Designing a minibinder for a bacterial nuclear transport factor 2 family protein

Target sequence: MNDNEMSNLITSYIEAYNDFDVEGMLRLLHEKVVFRNISNGVVDTETKGIEEFRMLAEQSAKLFAQRRQTIKEMTIDGDRAEIEIDYVGTPAIDLPNGLKAGETIRLGGKSIFYVKNGKIIVLEDHS

Starting binder: MRRITVAELKEILREALEEEIREVREEFKKTGDKEEERAKIAELKLIYMALTAPLKGPPDSIVDIIPPGQ

Co-folded model of the target and the binder:
């Protein structure tokens, strides 16, 4: 997969996320996709396979009234891509001891994508 | 506007999850319906995974929390 094809794949995934298009996101994922949220070098959260990812993605789409990832930078090296993003999200519900419905969170972040056979097979969010 | 670290927000969410699980267990002590108890706890865990998934960044990085209408 050349760099343009990699960039298009990742951009399409982010656009689907921003559009709350869960099926659009899933079409870009390998059946054996792994999602990891890594904190301080330790796996904090993980899903294995497309069905666990679907469950998480569907729940995530329900919990936010607004969400948007904006790609600030993308670095592609073979089948690996790294993006720096600005995240904005507004929860749809009150959260205990923190966020209230209608409050907007903003943060910067980094995601790493690994691709196999034209599909995203690993998505790592590093914190 | 409030500011909090990624680590602090994750800790608040984790503590909230633990509290909600404890409340579910107390609720179902009377009924003994372990299947419903397990299902509710699984749903709570999925909700908290979905809330923590966007919190990507170093533990000391800043999350801005902006009130409605800003």
């Amino acid at each position: 997969m050349n760099d343009n094809e990699m960039s298009n794949l990742i951009t399409s995934y982010i656009e689907a996320y921003n559009d709350f298009d869960v099926e659009g996101m899933l079409r870009l994922l390998h059946e054996k996709v792994v999602f990891r949220n890594i904190s301080n070098g330790v796996v904090d959260t993980e899903t294995k396979g497309i069905e666990e990812f679907r469950m998480l993605a569907e729940q995530s789409a329900k919990l936010f009234a607004q969400r948007r990832q904006t790609i600030k930078e993308m670095t592609i090296d073979g089948d690996r891509a790294e993006i720096e993003i600005d995240y904005v999200g507004t929860p749809a519900i009150d959260l205990p001891n923190g966020l209230k419905a209608g409050e907007t969170i903003r943060l910067g972040g980094k995601s790493i994508f690994y691709v196999k056979n034209g599909k995203i097979i690993v998505l790592e969010d590093h914190s | 506007m409030r500011r909090i670290t990624v680590a602090e927000l994750k800790e608040i969410l984790r503590e909230a999850l633990e509290e909600e699980i404890r409340e579910v267990r107390e609720e179902f002590k009377k009924t003994g319906d372990k299947e419903e108890e397990r299902a509710k706890i699984a749903e709570l865990k999925l909700i908290y995974m979905a809330l923590t998934a966007p919190l990507k960044g170093p533990p000391d990085s800043i999350v801005d929390i902006i009130p409605p209408g800003q």

All structures and binding effects described here are inferred by computation, not observed in experiments.

Step 1. Are the binder swaps Gly57Ala and Asp64Glu worth making? Gly57, in a loop, makes a backbone hydrogen bond with target His126, and Asp64, on the second strand, makes one with target Arg106. Prediction: probably, yes; a large gain in binding is expected. Both bonds survive, the longer Glu64 adds a salt bridge to Arg106, and binder Lys56 gains a backbone bond with target Lys110. Alanine may also stiffen the loop, though the two effects cannot be separated here. This design becomes the template, the best so far and the base for further swaps.

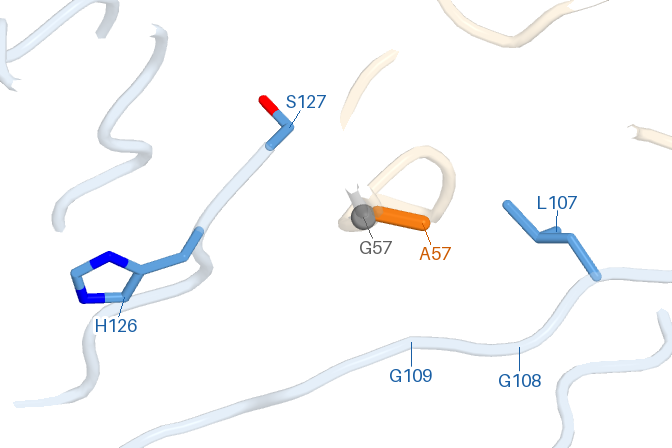
Gly57Ala, with the old residue gray, the new one orange, and target Leu107, Gly108, Gly109, His126 and Ser127 blue. These views use one predicted model apiece and draw its polar contacts as dashes; the text counts only contacts that most of the models share.

Step 2. Do Lys10Arg and Ala57Glu strengthen or weaken the complex? Lys10, on the binder's first helix, hydrogen-bonds to target Ser127, while Ala57 pairs with target His126. Prediction: they weaken it greatly. The binder has no reliable modelled placement, so new contacts cannot be read. A long, charged glutamate may fit poorly against the target's strands, but either swap could be responsible.

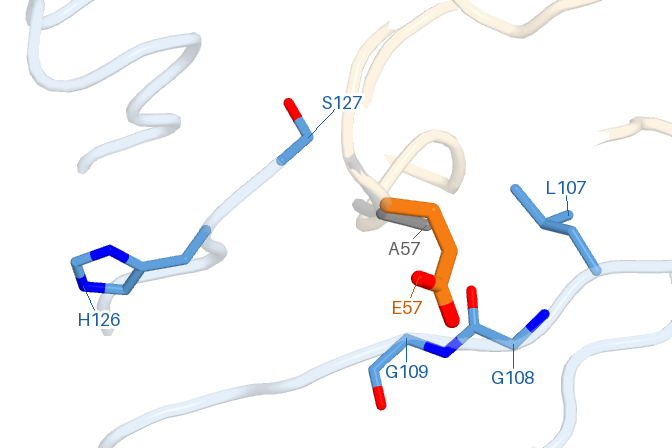
Ala57Glu beside target Leu107 to Gly109, His126 and Ser127.

Step 3. In which direction do Lys10Glu and Ile66Val push binding? Lys10 bonds to target Ser127, and Ile66, on the second strand, pairs its backbone with target Thr104. Prediction: sharply downward. Val66 keeps that pairing and rests against target Arg106, although binder Glu64 loses its salt bridge there. Glu10 only grazes Ser127. Charge reversal is the likelier cause, since glutamate cannot donate lysine's hydrogen bond and target Asp44 lies nearby.

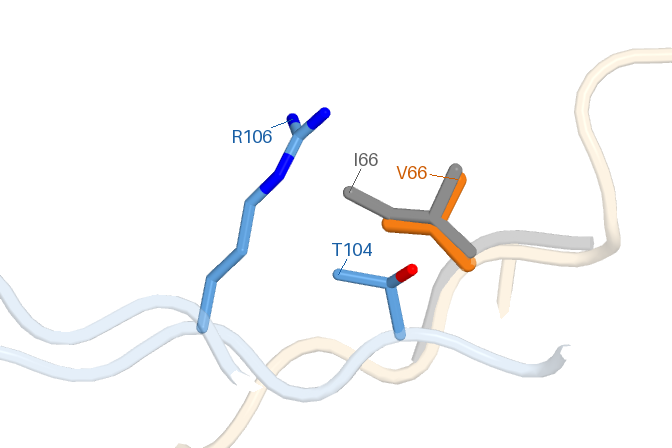
Ile66Val with target Thr104 and Arg106.

Step 4. What are Ile4Arg and Leu13Ile likely to do to binding? Ile4, on the binder's first strand, makes no lasting target contact, and Leu13, on the first helix, brushes target Pro96. Prediction: likely enhance it. Arg4 also stays clear of the target, and Ile13 just reaches target Asn97. Elsewhere, binder Tyr48 now hydrogen-bonds to target Asp44 and packs against Thr45, while binder Pro59 meets target Ser127. The benefit seems indirect, perhaps a resettling of the helices. Both swaps enter the template.

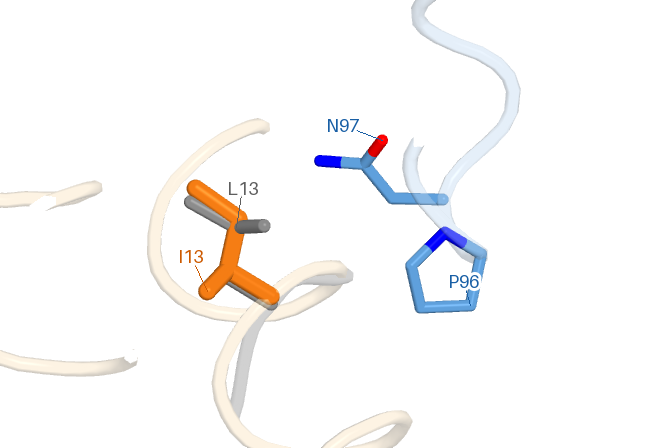
Leu13Ile near target Pro96 and Asn97.

Step 5. At a best estimate, do Ile12Met and Ala57Gly strengthen, weaken or preserve binding? Ile12, on the first helix, lies against target Asn97, and Ala57 pairs with target His126. Prediction: they weaken it greatly, by this estimate. Met12 keeps its contact, but Gly57 loses the backbone bond, as does neighboring Lys56 with target Lys110. Glycine managed the His126 bond in the starting design, so its flexibility probably makes the pairing less dependable without forbidding it.

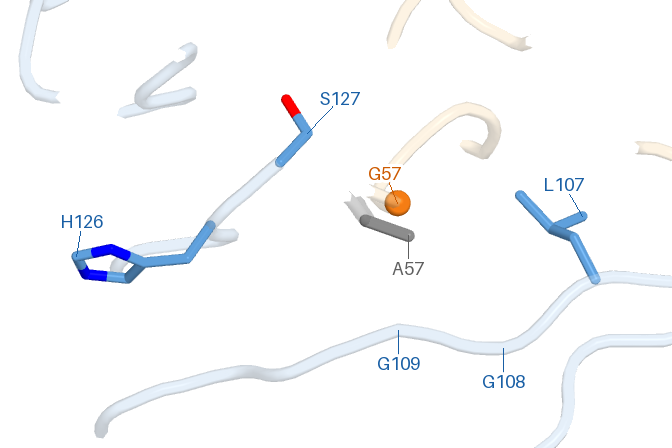
Ala57Gly alongside target Leu107 to Gly109, His126 and Ser127.

Step 6. Would Leu51Ile and Pro54Asn be worthwhile? Leu51, on the second helix, packs against target Leu63 and Leu95, and Pro54, in the following loop, against target Phe64 and Tyr87. Prediction: probably not; binding is expected to fall steeply. Asn54 keeps both aromatic neighbors and adds hydrogen bonds to target Tyr17 and Tyr87, while Ile51 trades Leu63 for target Pro96. The new bonds may not repay the cost of burying a polar group and giving up proline's rigidity.

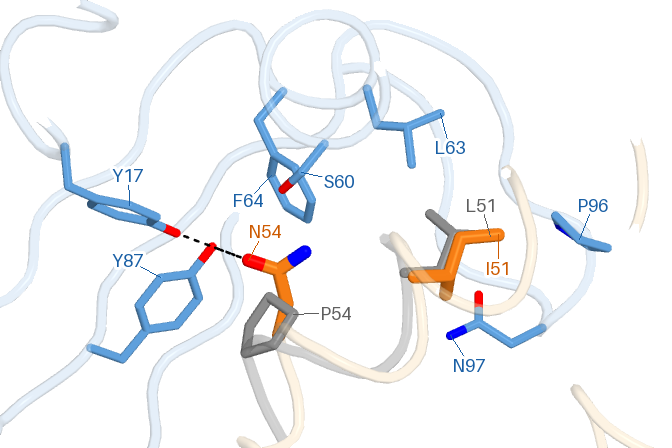
Pro54Asn and Leu51Ile among target Tyr17, Leu63, Phe64, Tyr87 and Pro96.

Step 7. Is the complex stronger or weaker with Leu51Val and Lys56Tyr? Leu51 spans target Leu63 and Leu95. In the binder's loop, Lys56 hydrogen-bonds to target Gln69 and Ser111, lies along Ile85 and Asp125, and pairs its backbone with Lys110. Prediction: much weaker. Val51 reaches only Leu95. Tyr56 packs against target Ile85, Gly109 and Asp125 but loses the hydrogen bonds, and binder Ala57 releases target His126. A rigid, neutral ring seems a poor substitute for an amine in this polar pocket.

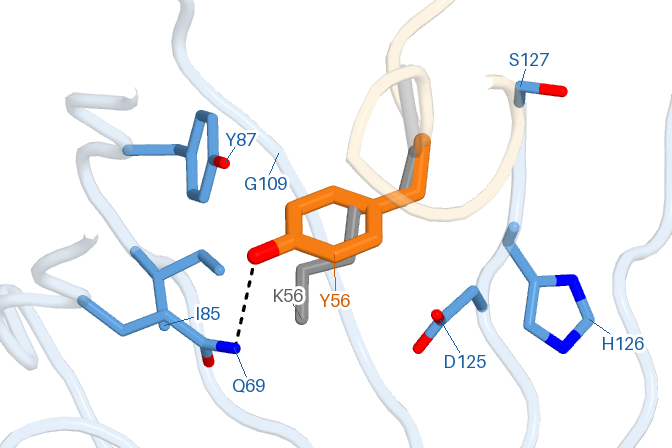
Lys56Tyr with target Gln69, Ile85, Gly109 and Asp125.

Step 8. Which way do Leu9Phe and Lys10Asp move binding? On the first helix, Leu9 skims target Asn97, while Lys10 now has a salt bridge to target Asp44 as well as its bond to Ser127. Prediction: far downward. No trustworthy binding position emerges. Asp10 would face a like charge at Asp44, a plausible source of repulsion, and the bulky Phe9 may contribute too.

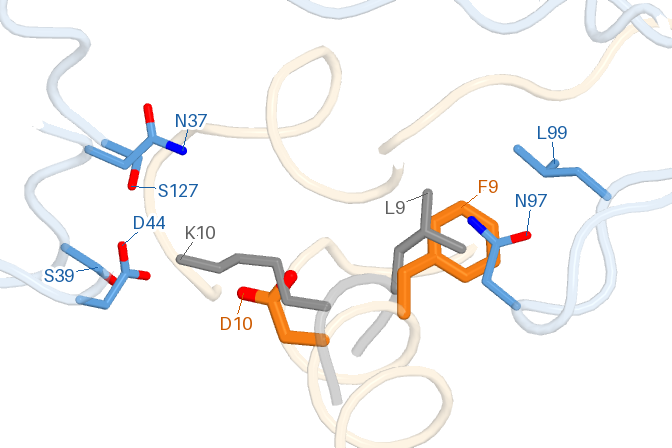
Lys10Asp and Leu9Phe near target Ser39, Asp44, Asn97 and Ser127.

Step 9. What should we expect from Ala50Val and Ile65Val? Ala50, on the second helix, sits against target Gln59 and Ser60, and Ile65, on the second strand, against target Leu99 and Glu103. Prediction: they likely diminish binding. Val65 keeps its partners, and Val50 additionally reaches target Leu63 and Phe64. However, binder Ile47 and Leu51 lose contacts with that same target helix, and the Glu64 salt bridge disappears. The larger Val50 may wedge the helices apart.

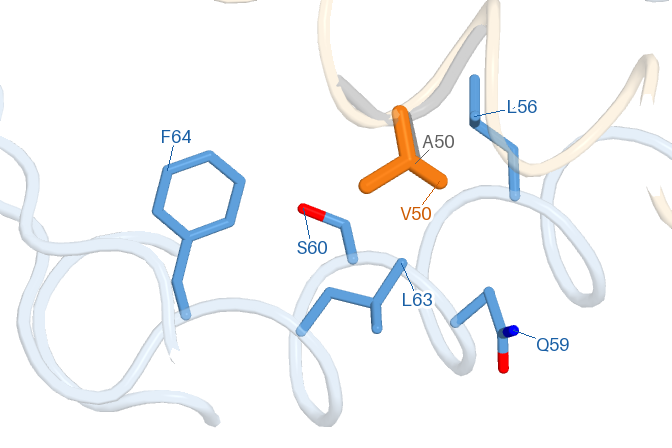
Ala50Val against target Leu56, Gln59, Ser60, Leu63 and Phe64.

Step 10. Would you estimate that Ala57Asp and Ile65Asn strengthen, weaken or preserve binding? Ala57 pairs with target His126, and Ile65 covers target Leu99 and Glu103. Prediction: they weaken it severely. The modelled binder finds no convincing seat. Aspartate may crowd the loop site with a charge, and asparagine would remove nonpolar cover from Leu99, but their shares are unknown.

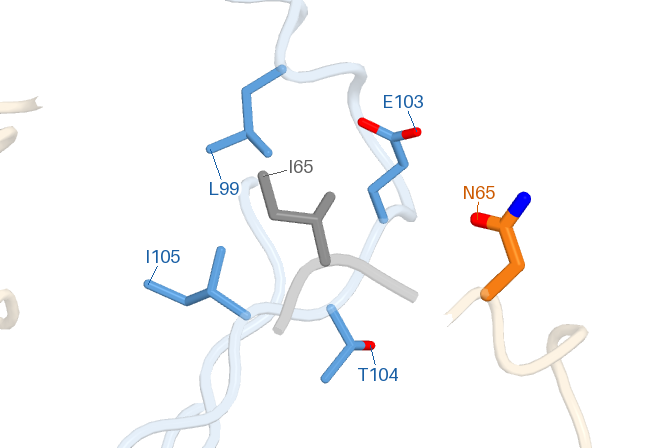
Ile65Asn, overlaid on the template's pose, with target Leu99, Glu103, Thr104 and Ile105.

Step 11. Is it worth trying Arg4Ile and Glu43Asp? Arg4 has no persistent target partner, and Glu43, on the second helix, lightly touches target Gln59. Prediction: not for binding; little change is expected, and the template stays. Neither new residue holds a target contact. Since undoing Ile4Arg costs nothing apparent, Leu13Ile is the likelier source of the gain in step 4.

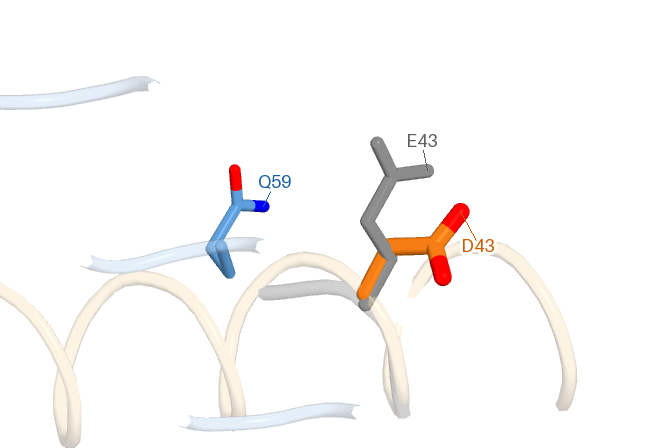
Glu43Asp near target Gln59.

Step 12. Do Pro54Phe and Lys56Gln tighten or loosen the complex? Pro54 rests on target Phe64 and Tyr87, and Lys56 fills the pocket of target Gln69, Ser111 and Asp125. Prediction: they loosen it considerably. Phe54 adds contact with target Ile105. Gln56 keeps its bonds to target Ser111 and Lys110 but loses Gln69 and Ile85. Extra packing apparently cannot offset a shorter, uncharged residue in the pocket, a loop deprived of its proline, or both.

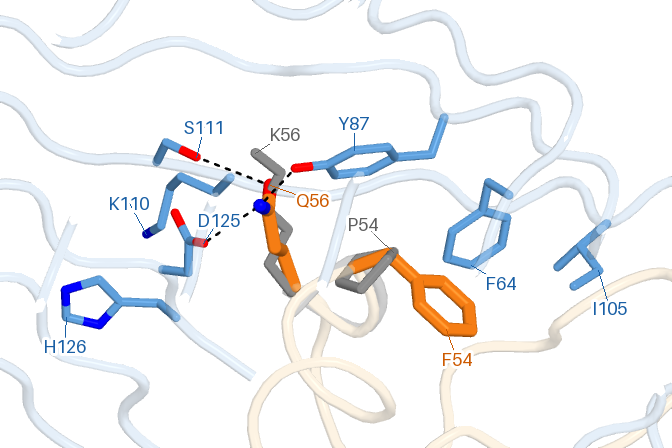
Lys56Gln and Pro54Phe with target Phe64, Tyr87, Ile105, Lys110, Ser111 and Asp125.

Step 13. Where do Lys56Arg and Pro67Ala send binding? Lys56 bonds to target Gln69, Ser111 and Lys110, while Pro67, just past the second strand, grazes target Gly102 and Glu103. Prediction: downward. Arg56 keeps those bonds and forms a salt bridge with target Asp125, but leaves Ile85, and binder Lys10 loses its bridge to target Asp44. Ala67 only brushes Glu103. Retaining the charge may limit the damage, while arginine's broader tip or the missing proline could explain the decline.

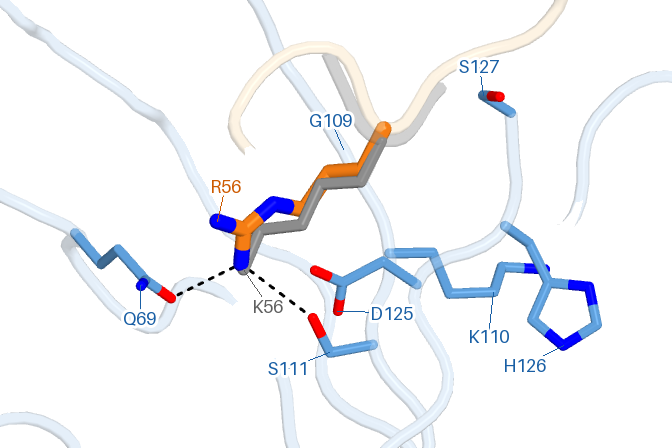
Lys56Arg with target Gln69, Gly109, Lys110, Ser111 and Asp125.

Step 14. What is the likely effect of Leu46Ile and Ala57Tyr? Leu46, on the second helix, packs against target Met55, Leu56 and Gln59, and Ala57 pairs with target His126. Prediction: likely a large loss of binding. Ile46 lets go of Leu56. Tyr57 packs and hydrogen-bonds along the backbone of target Leu107 to Gly109, but the loop's pairing with target His126 and Lys110 is gone. The ring probably makes room by displacing the loop.

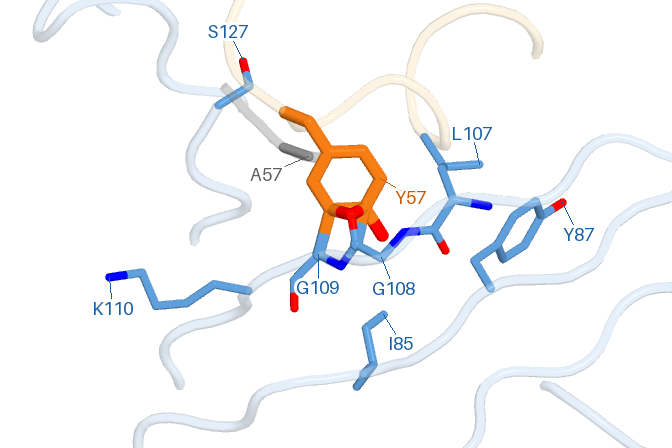
Ala57Tyr beside target Leu107, Gly108, Gly109 and Lys110.

Step 15. By your best estimate, do Ile12Met and Ile47Lys raise, lower or preserve binding? Ile12 touches target Asn97, and Ile47, on the second helix, touches target Gln59. Prediction: they roughly preserve it, and the template is unchanged. Met12 holds its contact, while Lys47 keeps only a glancing one. Both sites appear tolerant, which points to Ala57Gly as the cause in step 5.

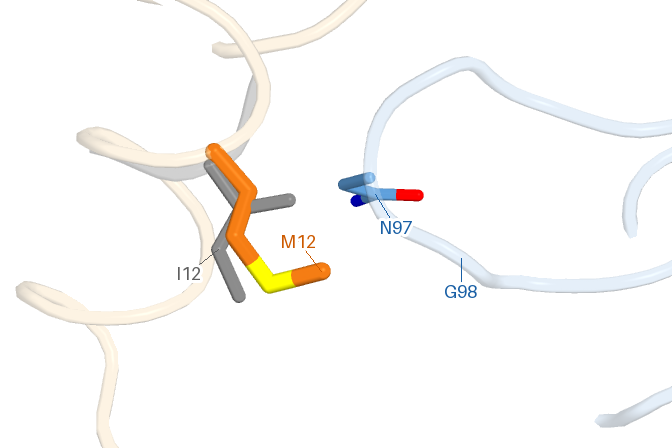
Ile12Met beside target Asn97 and Gly98.

Step 16. Are Glu43Asp and Ala57Gly worth combining? Glu43 skims target Gln59, and Ala57 pairs with target His126. Prediction: probably not; a large drop in binding is expected. Asp43 makes no stable contact, and the loop again loses its backbone bonds to target His126 and Lys110. Glu43Asp appeared harmless in step 11, so glycine is again implicated.

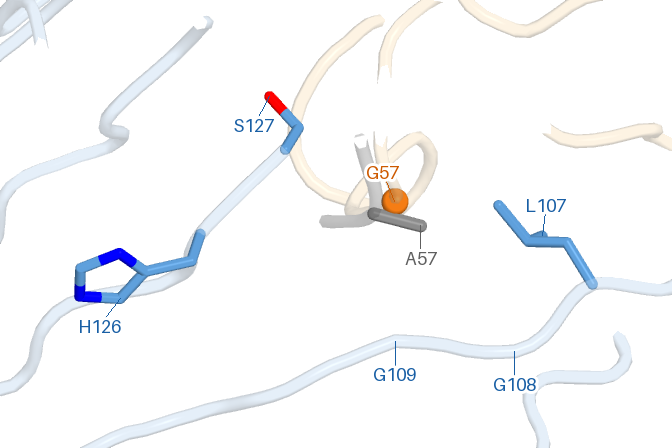
Ala57Gly with target Leu107 to Gly109, His126 and Ser127.

Step 17. Do Leu51Ile and Ile62Leu strengthen or weaken the complex? Leu51 spans target Leu63 and Leu95, and Ile62, on the second strand, brushes target Arg106 and Leu107. Prediction: they weaken it. Leu62 behaves much like its predecessor, but Ile51 again exchanges Leu63 for target Pro96, and binder Lys10 and Tyr48 lose their bonds to target Asp44. Branching close to the backbone may shift the helix. The milder loss suggests that Pro54Asn added to the damage in step 6.

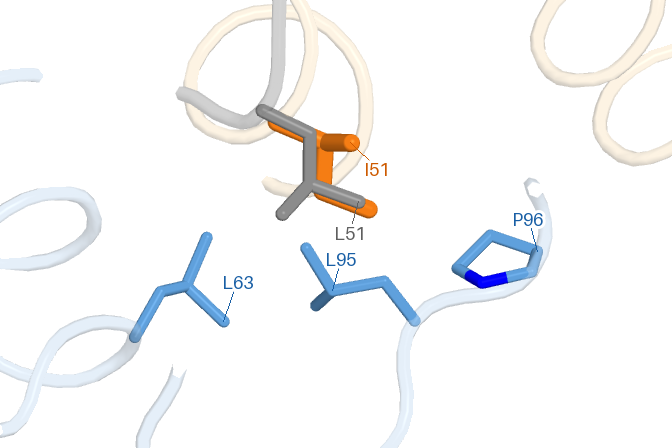
Leu51Ile among target Leu63, Leu95 and Pro96.

Step 18. In which direction do Leu51Tyr and Ile66Thr take binding? Leu51 packs against target Leu63 and Leu95, and Ile66 pairs with target Thr104. Prediction: downward. Thr66 keeps its pairing and adds a hydrogen bond to target Arg106. Tyr51 retains both leucines and reaches target Pro96, but binder Ala16 loses Pro96, and binder Tyr48 leaves target Asp44 and Thr45. Every replacement for Leu51 has come with that Tyr48 shift, suggesting that leucine's shape helps seat the helix.

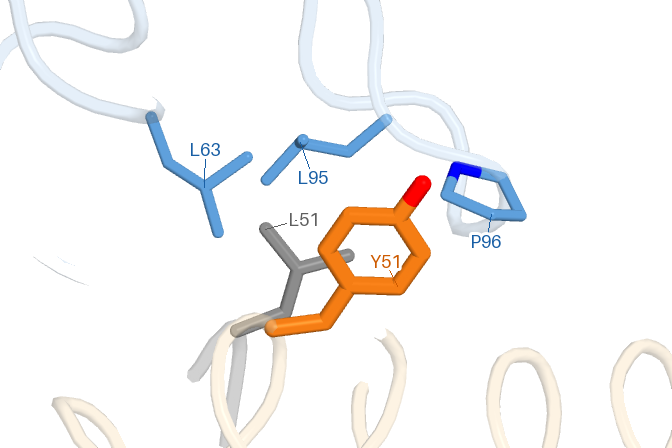
Leu51Tyr among target Leu63, Leu95 and Pro96.

The best design overall is the template from step 4, carrying Ile4Arg, Leu13Ile, Gly57Ala and Asp64Glu. Its interface is confidently modelled, and it is predicted to bind far better than the starting design.

Final binder: MRRRTVAELKEIIREALEEEIREVREEFKKTGDKEEERAKIAELKLIYMALTAPLKAPPDSIVEIIPPGQ

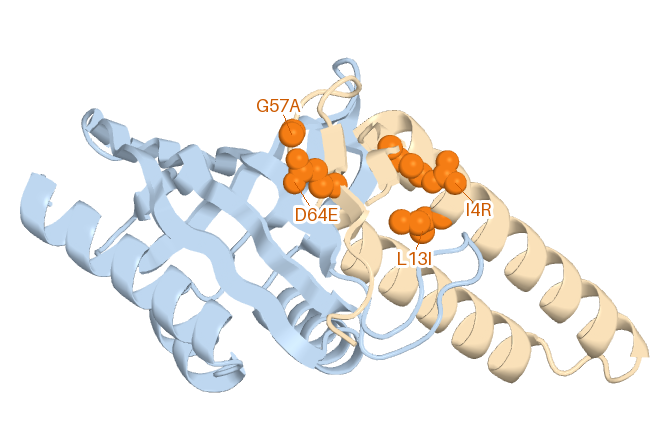
The final complex, with the target pale blue, the binder pale orange and the side chains that differ from the start as orange spheres.

What does this target want from a binder? The predictions favor a firm loop paired with the target's strands. Binder position 57 has the clearest preference, alanine, with flexible glycine, acidic residues and bulky tyrosine all appearing in much poorer designs. Lysine is favored at 56, reaching target Gln69 and Ser111 beside Asp125, and proline at 54, against target Phe64 and Tyr87.

On the binder's helices, the predictions favor lysine at 10 near target Asp44 and Ser127, with no negative charge there, and probably isoleucine at 13. Leucines at 46 and 51 and a small alanine at 50 suit the target's helical face, and Tyr48 is best left able to reach Asp44. The second strand pairs with target Thr104 and Arg106, with glutamate favored at 64 for its salt bridge and a nonpolar isoleucine at 65. Positions 4, 12, 43 and 47 tolerate the swaps tried.

Because the swaps came in pairs, most of these preferences remain inferences. The predictions nonetheless consistently disfavor gaining a local contact at the expense of the loop's backbone bonds or the seating of the helices.